The target is a Rap1a immunity protein domain-containing protein from Betaproteobacteria. Its binding site combines helical surface with neighbouring loops, mostly near the C-terminus, and the binder is a nanobody.

Target sequence: MPHIHRSHFTWNLLRAAAAALALGLACNAASAMTLREMRALEKSDKKQGENYINYFLVGAMEGALEAHNQAVRNGAKPSICLNGRRLEPHMARSLFDTELKRNVGVYEADMSVQLVIANALTTVYAC

Starting nanobody: QVQLVESGGGLVQAGGSLRLSCAASGFTSSSSLSHWYRQAPGKEREWVAAIISSIGFTHYADSVKGRFTISRDNAKNTVYLQMNSLKPEDTAVYYCNVVVSPSASTTTDYWGQGTQVTVSS

Structure prediction before any mutation:
């Protein structure tokens, strides 16, 4: 009697394993761009690399703001206060560059671009 | 005065866990960037993890990602490093570093004395 359902049972285990692997891969695929990687990209392809980095910085700035806003909705005290200002997409590069220039020696090459811009936001727009 | 004191180090078998603490005194660090670094004998100091205390943003070195977790208790002014699945290559003195930027033009950082972590095989 092949009522053992080996295919159904193993199929569910395979689906669970595939889901866990997909979650792990998604987490790894969301890995930040390091300062080392950013500098290598600028060096290897000045025009397209710069465009990609600028796009990435906009996403990093907007992502940090959304994460902060979500934390505030969940009860955290506000720590980024724009006070009626609007953050325009082009400001992301300026925030990033200024933060690196002001804090020479703070950021290691293996640290993320996202960390730099997130810290810039909390410093420049501190409550 | 301003001090950072690390604790929680020790000897542990491979696969084990430790939780390091970095207690700050003499300043308020609610708007700060905190790091864990480590230095093995004969090697340069290596960055391990970072947290922005005010928004809880974290980032990890590739060598510890998925095994170590940085966190902060703002009420206790303390940063933690939960270290799981420890390996012999994690053996090092672990240092806490806190960067405080009270203005856009002023940055000060502080270092603890370090705490020894030894992972036996």
């Amino acid at each position: 009697m092949p009522h053992i359902h080996r295919s159904h049972f193993t199929w569910n285990l395979l689906r669970a394993a595939a889901a866990a692997l997909a979650l792990g891969l998604a987490c790894n695929a969301a890995s930040a761009m390091t300062l080392r990687e950013m500098r290598a990209l600028e060096k290897s392809d000045k025009k397209q690399g710069e465009n990609y980095i600028n796009y990435f910085l906009v996403g990093a700035m907007e992502g940090a703001l959304e994460a902060h806003n979500q934390a505030v909705r969940n009860g955290a005290k506000p720590s980024i206060c724009l006070n009626g200002r609007r953050l325009e997409p082009h400001m992301a590069r300026s925030l990033f560059d200024t933060e690196l220039k002001r804090n020479v020696g703070v950021y290691e090459a293996d640290m993320s671009v996202q960390l730099v811009i997130a810290n810039a936001l909390t410093t420049v727009y501190a409550c | 005065q301003v001090q950072l004191v690390e604790s929680g180090g020790g000897l542990v078998q491979a696969g084990g866990s430790l939780r390091l603490s970095c207690a700050a005194s003499g300043f308020t660090s609610s708007s700060s960037l905190s790091h864990w670094y480590r230095q093995a004998p004969g090697k340069e100091r290596e960055w391990v993890a970072a947290i922005i205390s005010s928004i809880g943003f974290t980032h990890y070195a590739d060598s510890v990602k998925g095994r170590f977790t940085i966190s902060r208790d703002n009420a206790k002014n303390t940063v933690y490093l939960q270290m799981n699945s420890l390996k012999p290559e994690d053996t090092a003195v672990y240092y806490c570093n806190v960067v405080v930027s009270p203005s856009a033009s002023t940055t000060t950082d502080y270092w603890g004395q370090g705490t020894q972590v030894t992972v036996s095989s």

All structures and binding effects here are computed, not measured. Residues are numbered sequentially along each chain, not by an antibody scheme.

At the start, the nanobody's CDR2 loop lays Ala50, Ile52, Ile55 and Phe57 along the target helix that carries Leu115, Ala118 and Thr122, joined by Leu33 from CDR1. Binder residues His35, Tyr37, Trp47 and His59 meet the preceding target loop, from Glu108 to Ser112. CDR3 reaches the target's Arg102, Asn103, Val106 and Thr123.

## Mutant 1: positions 55, 101 and 103

Changing Ile55 to Met, Ser101 to Arg and Ser103 to Leu makes the nanobody rank far worse. Ile55 had rested against the target's His68, Ile80 and Thr122, with both CDR3 serines near target Thr123. Longer side chains may crowd these spots, but the mutant cannot be placed reliably on the target, so the cause stays open.

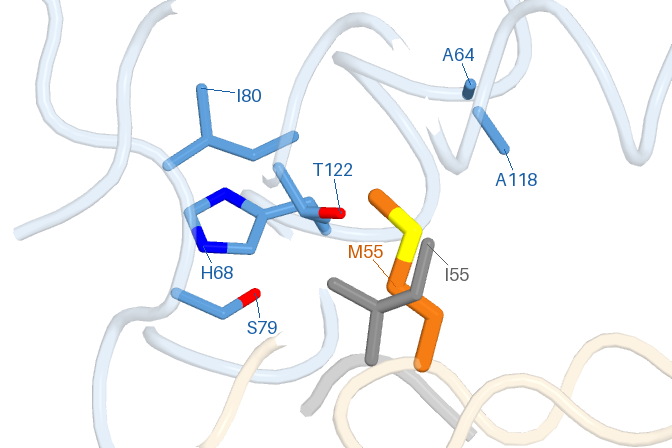
Ile55 to Met near target His68, Ile80 and Thr122, with the old side chain gray, the new one orange and target residues blue. Each close-up shows one of several predicted models, with close polar atoms joined by dashes; a bond that most other predictions lack is treated as absent in the text.

## Mutant 2: positions 52, 57 and 109

With Ile52 to Val, Phe57 to Tyr and Asp109 to Gln, the mutant ranks better and becomes the best design so far. Tyr57 keeps an aromatic ring on target Gln114 and Leu115 and adds a hydrogen bond to Ser112. In CDR3, Gln109 reaches target Val106, whereas the aspartate had no lasting partner. The smaller Val52 keeps target Ala118 but gives up Leu115 and Asn119. Any of the three could account for the gain.

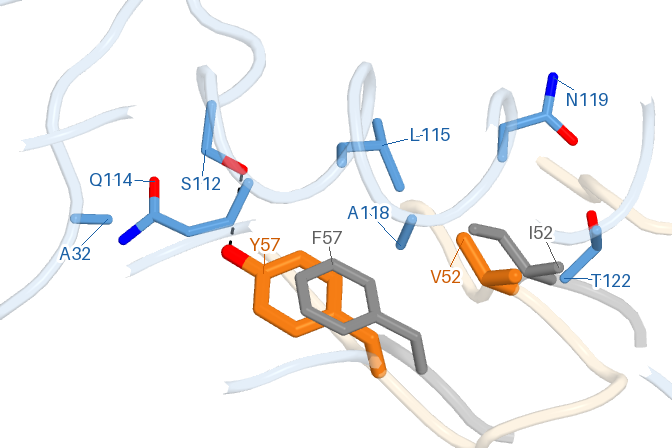
Phe57 to Tyr and Ile52 to Val, beside target Ser112, Gln114, Leu115 and Ala118.

## Mutant 3: position 57

Tyr57 to Leu ranks worse than the best design so far. Leucine still meets target Gln114, but the Ser112 hydrogen bond and the Leu115 contact disappear. Being hydrophobic is apparently not enough here, and tyrosine's reach and hydroxyl probably matter.

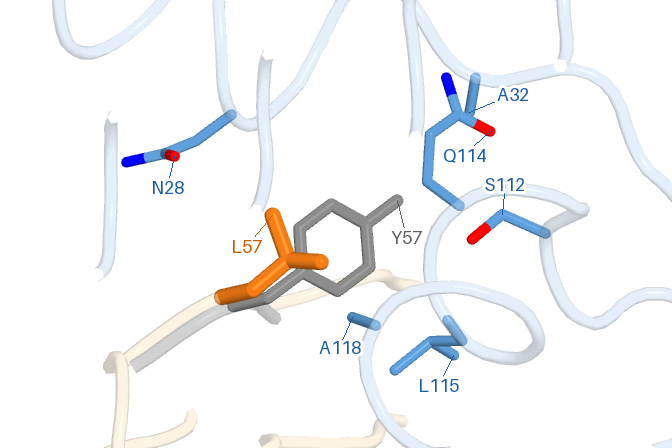
Tyr57 to Leu, with target Ser112, Gln114 and Leu115.

## Mutant 4: positions 32, 52, 101 and 107

Together, Ser32 to Lys, Val52 to Ala, Ser101 to Ala and Thr107 to Arg rank far worse. No dependable complex is predicted. Previously, Ser32 grazed target Asn119, Val52 covered Ala118, and Ser101 and Thr107 both hydrogen-bonded to target Arg102. Removing those hydroxyls while placing a positive charge near that arginine is one plausible cause.

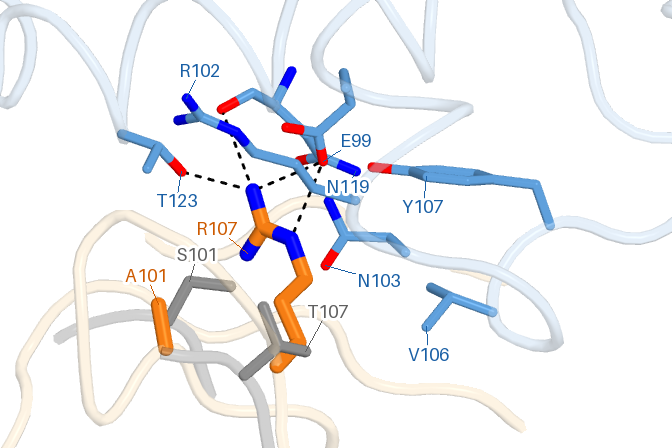
Thr107 to Arg and Ser101 to Ala, near target Arg102, Asn103 and Thr123.

## Mutant 5: positions 33, 57 and 107

The combination of Leu33 to Pro, Tyr57 to Lys and Thr107 to Gly ranks far worse. It removes a contacting side chain from each CDR, including the leucine that lies against target Tyr107, Leu115 and Asn119. Proline and glycine may also disturb the backbone, though the mutant's placement is too uncertain to show what happens.

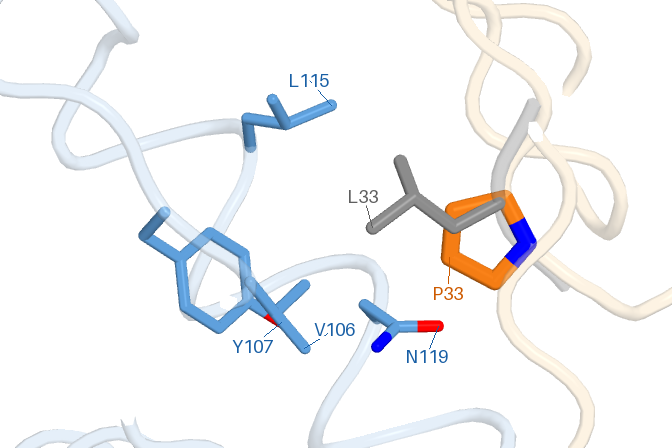
Leu33 to Pro, overlaid on the earlier design's pose, with target Tyr107, Leu115 and Asn119.

## Mutant 6: positions 103, 104 and 107

This mutant carries Ser103 to Thr, Ala104 to His and Thr107 to Ile, all in CDR3, and ranks far worse. Thr103 gains a hydrogen bond to the backbone of target Thr123. However, His104 loses alanine's backbone bond to target Arg102, and Ile107 trades hydrogen bonds with Arg102 and Asn103 for packing against Asn103 and Val106. This polar patch of the target seems to need polar partners.

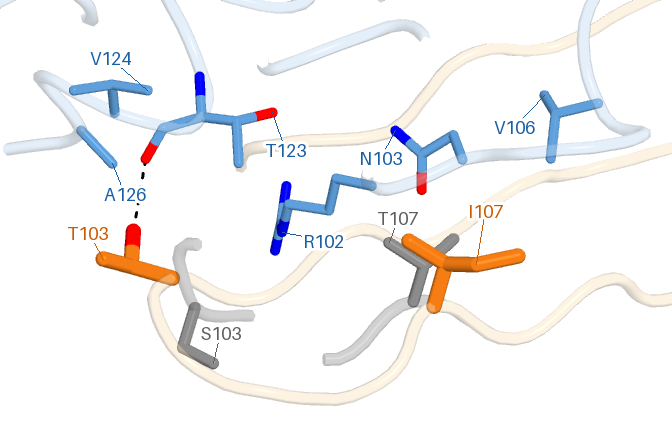
Thr107 to Ile and Ser103 to Thr, with target Arg102, Asn103, Val106 and Thr123.

## Mutant 7: positions 52, 104 and 107

Val52 to Ile, Ala104 to Val and Thr107 to Val give a mutant that ranks worse. Packing grows: Ile52 regains target Leu115 and Asn119, and Val104 reaches Thr123 and Val124. But positions 104 and 107 lose their hydrogen bonds to the target, as does Tyr57. Valine has threonine's shape without its hydroxyl, and the extra packing may not repay the lost polar contacts.

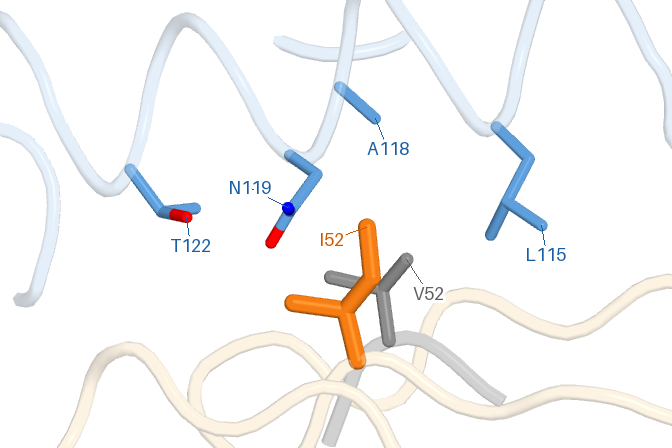
Val52 to Ile, against target Leu115, Ala118 and Asn119.

## Mutant 8: position 57

On its own, Tyr57 to Gln ranks worse. Glutamine only brushes the target, around Ala64, Gln114 and Ala118. The binder's His59 takes over tyrosine's contacts with Ser112, Gln114 and Leu115, but leaves target Met111. A flexible polar side chain seems a poor substitute for the ring.

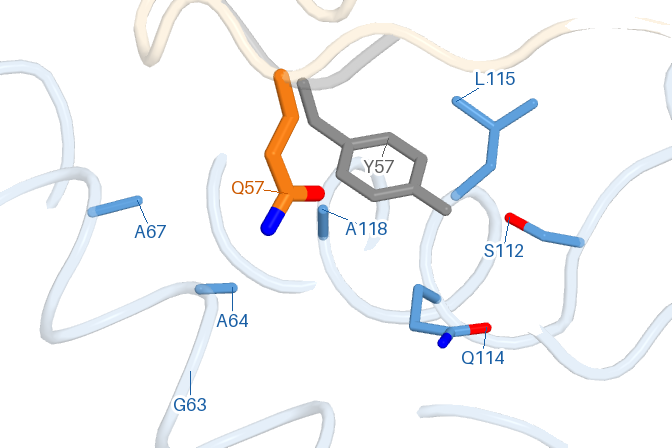
Tyr57 to Gln, with target Ala64, Ser112, Gln114 and Ala118.

## Mutant 9: positions 57, 103, 105 and 107

When Tyr57 to Ile joins Ser103 to Lys, Ser105 to Leu and Thr107 to Trp, the design ranks far worse. There is no trustworthy arrangement of the two proteins to inspect. Tyrosine's hydroxyl is gone, and three small CDR3 residues near target Arg102 become bulky, so lost hydrogen bonds and crowding are both candidates.

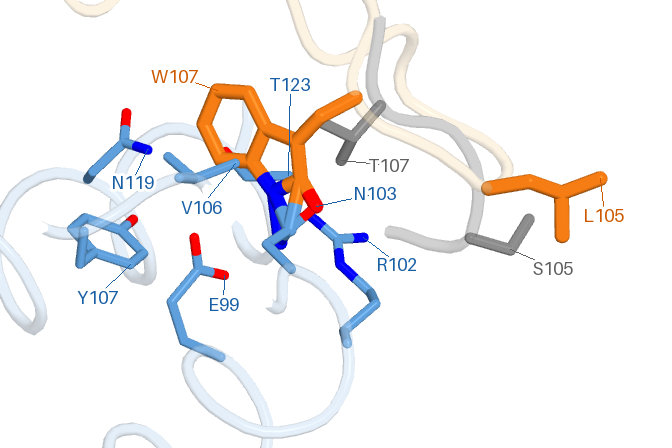
Thr107 to Trp and Ser105 to Leu, near target Arg102, Asn103 and Val106.

## Mutant 10: positions 104 and 107

Pairing Ala104 to Val with Thr107 to Ser ranks better, and both changes are carried forward. Val104 lies against target Thr123 and Val124 while keeping the backbone hydrogen bond to Arg102. Ser107 gives up threonine's bond to Arg102 but holds the one to Asn103. Mutant 7 also had Val104, and the contrast suggests that its packing pays when the hydrogen bonds around it largely survive, although neither change is tested alone.

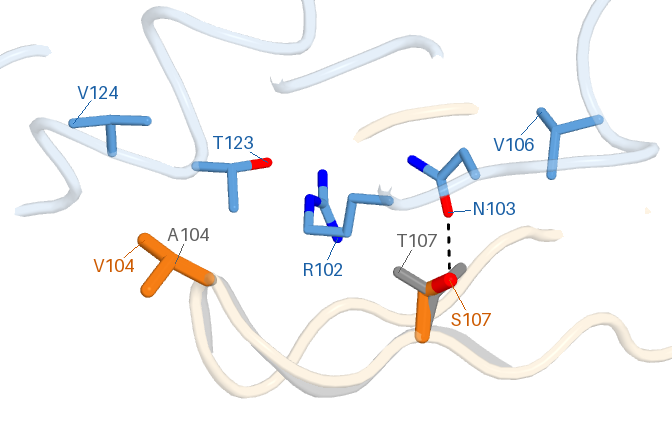
Ala104 to Val and Thr107 to Ser, with target Arg102, Asn103, Thr123 and Val124.

## Mutant 11: positions 33, 57, 101 and 104

Leu33 to Asn, Tyr57 to Trp, Ser101 to Ala and Val104 to Met together rank far worse than the new best design so far. Asn33 hydrogen-bonds to target Asn119 but loses leucine's packing. Trp57 shifts toward target Gly63, Ala64 and Ala67, away from Ser112 and Leu115. Met104 drops the backbone bond to Arg102, while position 101 remains a glancing contact. With both 33 and 57 off target Leu115, uncovering that hydrophobic residue may be part of the cost.

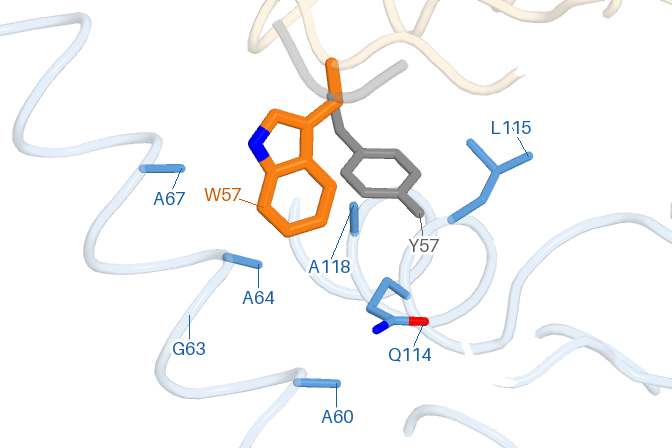
Tyr57 to Trp, with target Gly63, Ala64, Ala67, Gln114 and Leu115.

## Mutant 12: position 35

The single change His35 to Ile ranks better and is kept. Both side chains reach from CDR1 to target Met111, and nonpolar isoleucine is probably the better match for methionine. Nearby framework contacts also shift: Trp47 gains a hydrogen bond to target Asp110, while Tyr37 lets go of Glu108.

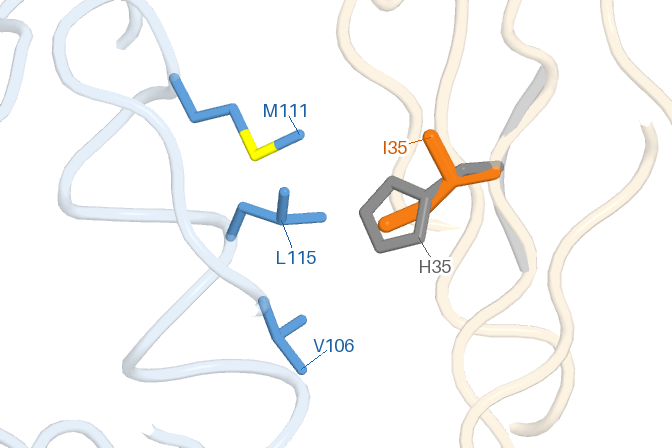
His35 to Ile, beside target Val106, Met111 and Leu115.

## Mutant 13: positions 35 and 57

With Ile35 to Leu and Tyr57 to Arg, the nanobody ranks far worse. Leu35 still touches target Met111, whereas Arg57 retains only Gln114, losing Ser112, Leu115 and Ala118. The contacts point to the arginine, in line with the other replacements of Tyr57, but leucine's different branching could contribute.

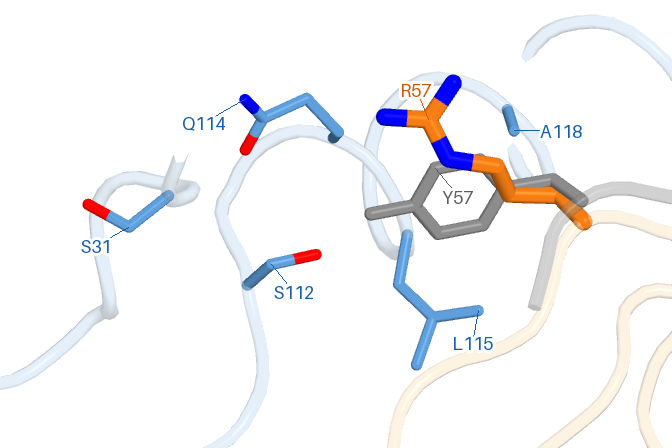
Tyr57 to Arg, with target Ser112, Gln114, Leu115 and Ala118.

## Mutant 14: positions 52 and 104

Val52 to Leu plus Val104 to Pro ranks far worse. Proline stays on target Val124, but it has no backbone NH, and the bond to Arg102 disappears. Leu52 keeps target Ala118 and Asn119, yet its CDR2 neighbours loosen: Ala50 leaves target Leu115, Ser54 loses its backbone bond to Ser79, and Ile55 leaves Ile80. Either loop could be responsible.

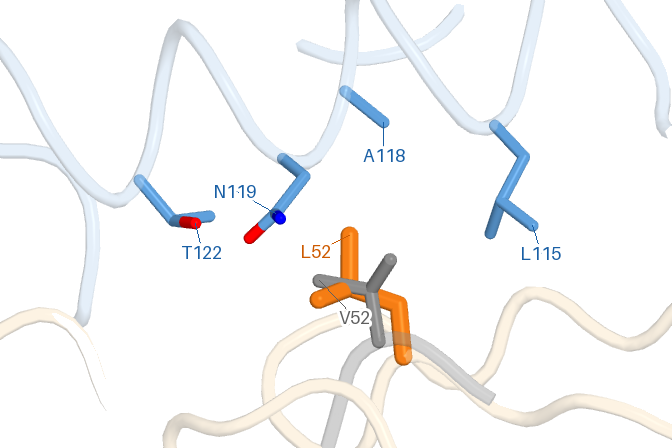
Val52 to Leu, near target Leu115, Ala118 and Asn119.

## Mutant 15: positions 52 and 103

Introducing Val52 to Pro and Ser103 to Arg makes the design rank far worse. Arg103 forms hydrogen bonds with target Arg102 and Ala126, where serine made little contact. Pro52, however, exchanges target Ala118 for Leu115, while Ser54 and Ile55 come away from target Ser79, His68 and Ile80. A distorted CDR2 may outweigh whatever CDR3 gains.

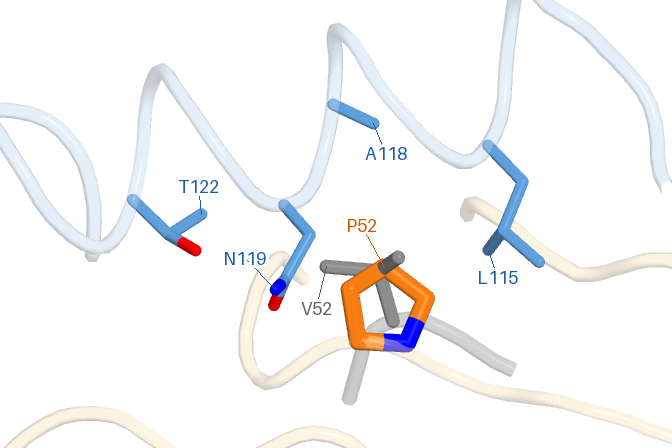
Val52 to Pro, with target Leu115, Ala118 and Asn119.

## Mutant 16: position 52

Val52 to Leu, now alone, ranks worse. Leucine touches the same target residues as valine, Ala118 and Asn119, but again Ala50 loses target Leu115 and Ile55 loses Ile80. The larger side chain seems to prop CDR2 away from the surface. The drop is smaller than in mutant 14, suggesting that Pro104 carried its own cost there.

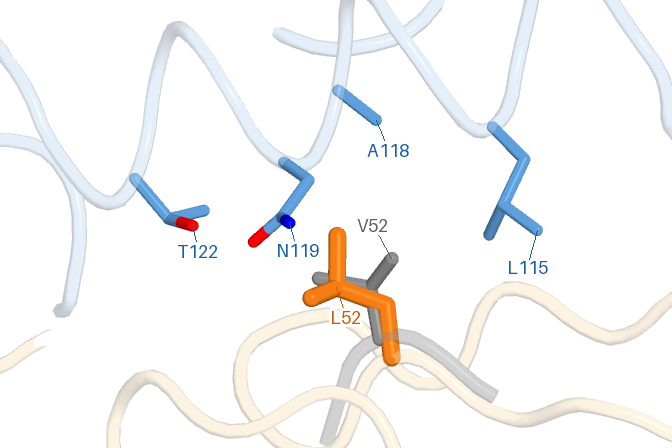
Val52 to Leu, against target Ala118, Asn119 and Thr122.

## Mutant 17: position 59

His59 to Leu ranks about the same and is not kept. This CDR2 position stays on target Met111 and Ser112, trading a hydrogen bond to the Ser112 backbone for hydrophobic contact with Leu115. The gain and loss may roughly cancel.

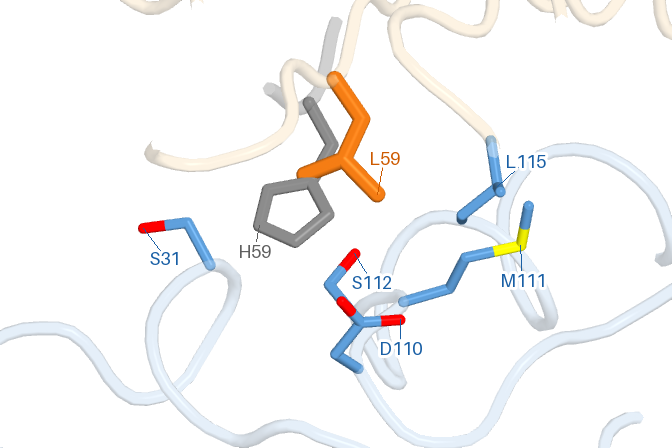
His59 to Leu, beside target Met111, Ser112 and Leu115.

## Mutant 18: positions 34, 54, 59 and 103

Combining Ser34 to Thr, Ser54 to Gly, His59 to Leu and Ser103 to Thr ranks better, and all four are kept. Leu59 makes the same trade that was neutral alone. Like the serines they replace, Thr34 has no lasting target contact, Gly54 bonds through its backbone to target Ser79, and Thr103 skims Arg102 and Thr123. The contacts do not explain the improvement.

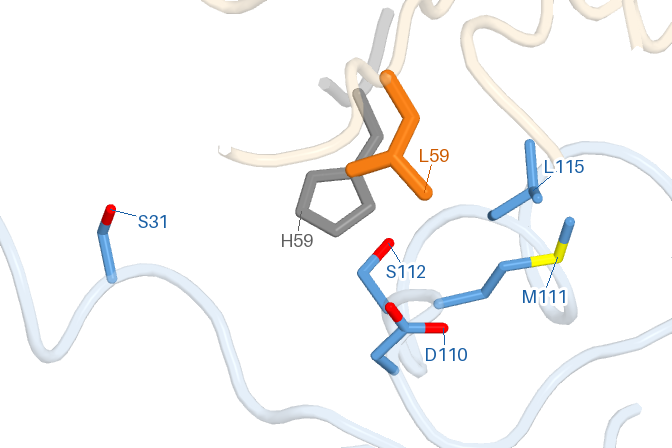
His59 to Leu, with target Asp110, Met111, Ser112 and Leu115.

## The resulting design

Mutant 18 is the best overall, ranking far better than the start, with a confidently predicted interface. It carries Val52, Tyr57 and Gln109 from mutant 2, Val104 and Ser107 from mutant 10, Ile35 from mutant 12, and its own Thr34, Gly54, Leu59 and Thr103.

Final sequence: QVQLVESGGGLVQAGGSLRLSCAASGFTSSSSLTIWYRQAPGKEREWVAAIVSGIGYTLYADSVKGRFTISRDNAKNTVYLQMNSLKPEDTAVYYCNVVVSPTVSTSTQYWGQGTQVTVSS

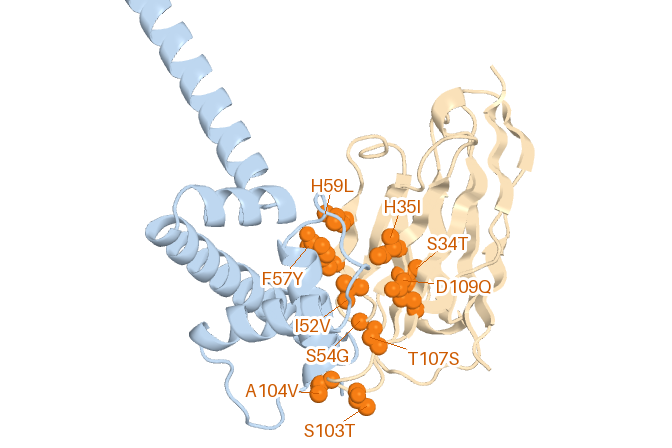
The whole final complex, with the target pale blue, the binder pale orange and side chains that differ from the start as orange spheres.

## What this target wants

The predictions favor close-fitting hydrophobic cover for the target's Met111, Leu115 and Ala118, supplied by the binder's Leu33, Ile35, Trp47, Ala50, Val52, Ile55 and Tyr57. Single changes give the firmest lessons. Isoleucine is preferred to histidine at 35, and valine to leucine at 52, while 59 accepts either histidine or leucine. At 57, tyrosine outranks leucine and glutamine, probably because it both lies against the helix and hydrogen-bonds to target Ser112.

At the edges, the evidence comes from combined changes and is less certain. The favored designs keep backbone hydrogen bonds from binder position 54 to target Ser79 and from 104 to Arg102. They also offer a small hydroxyl side chain at 107 for target Asn103, valine at 104 for Val124, and glutamine at 109 for Val106.

The predictions disfavor replacing Tyr57, as well as combinations that put proline at 33, 52 or 104, remove the hydroxyl at 107, or add bulky or positively charged residues to CDR3 near target Arg102. A new contact is most likely to help predicted binding when CDR2 stays seated and CDR3 keeps its polar partners.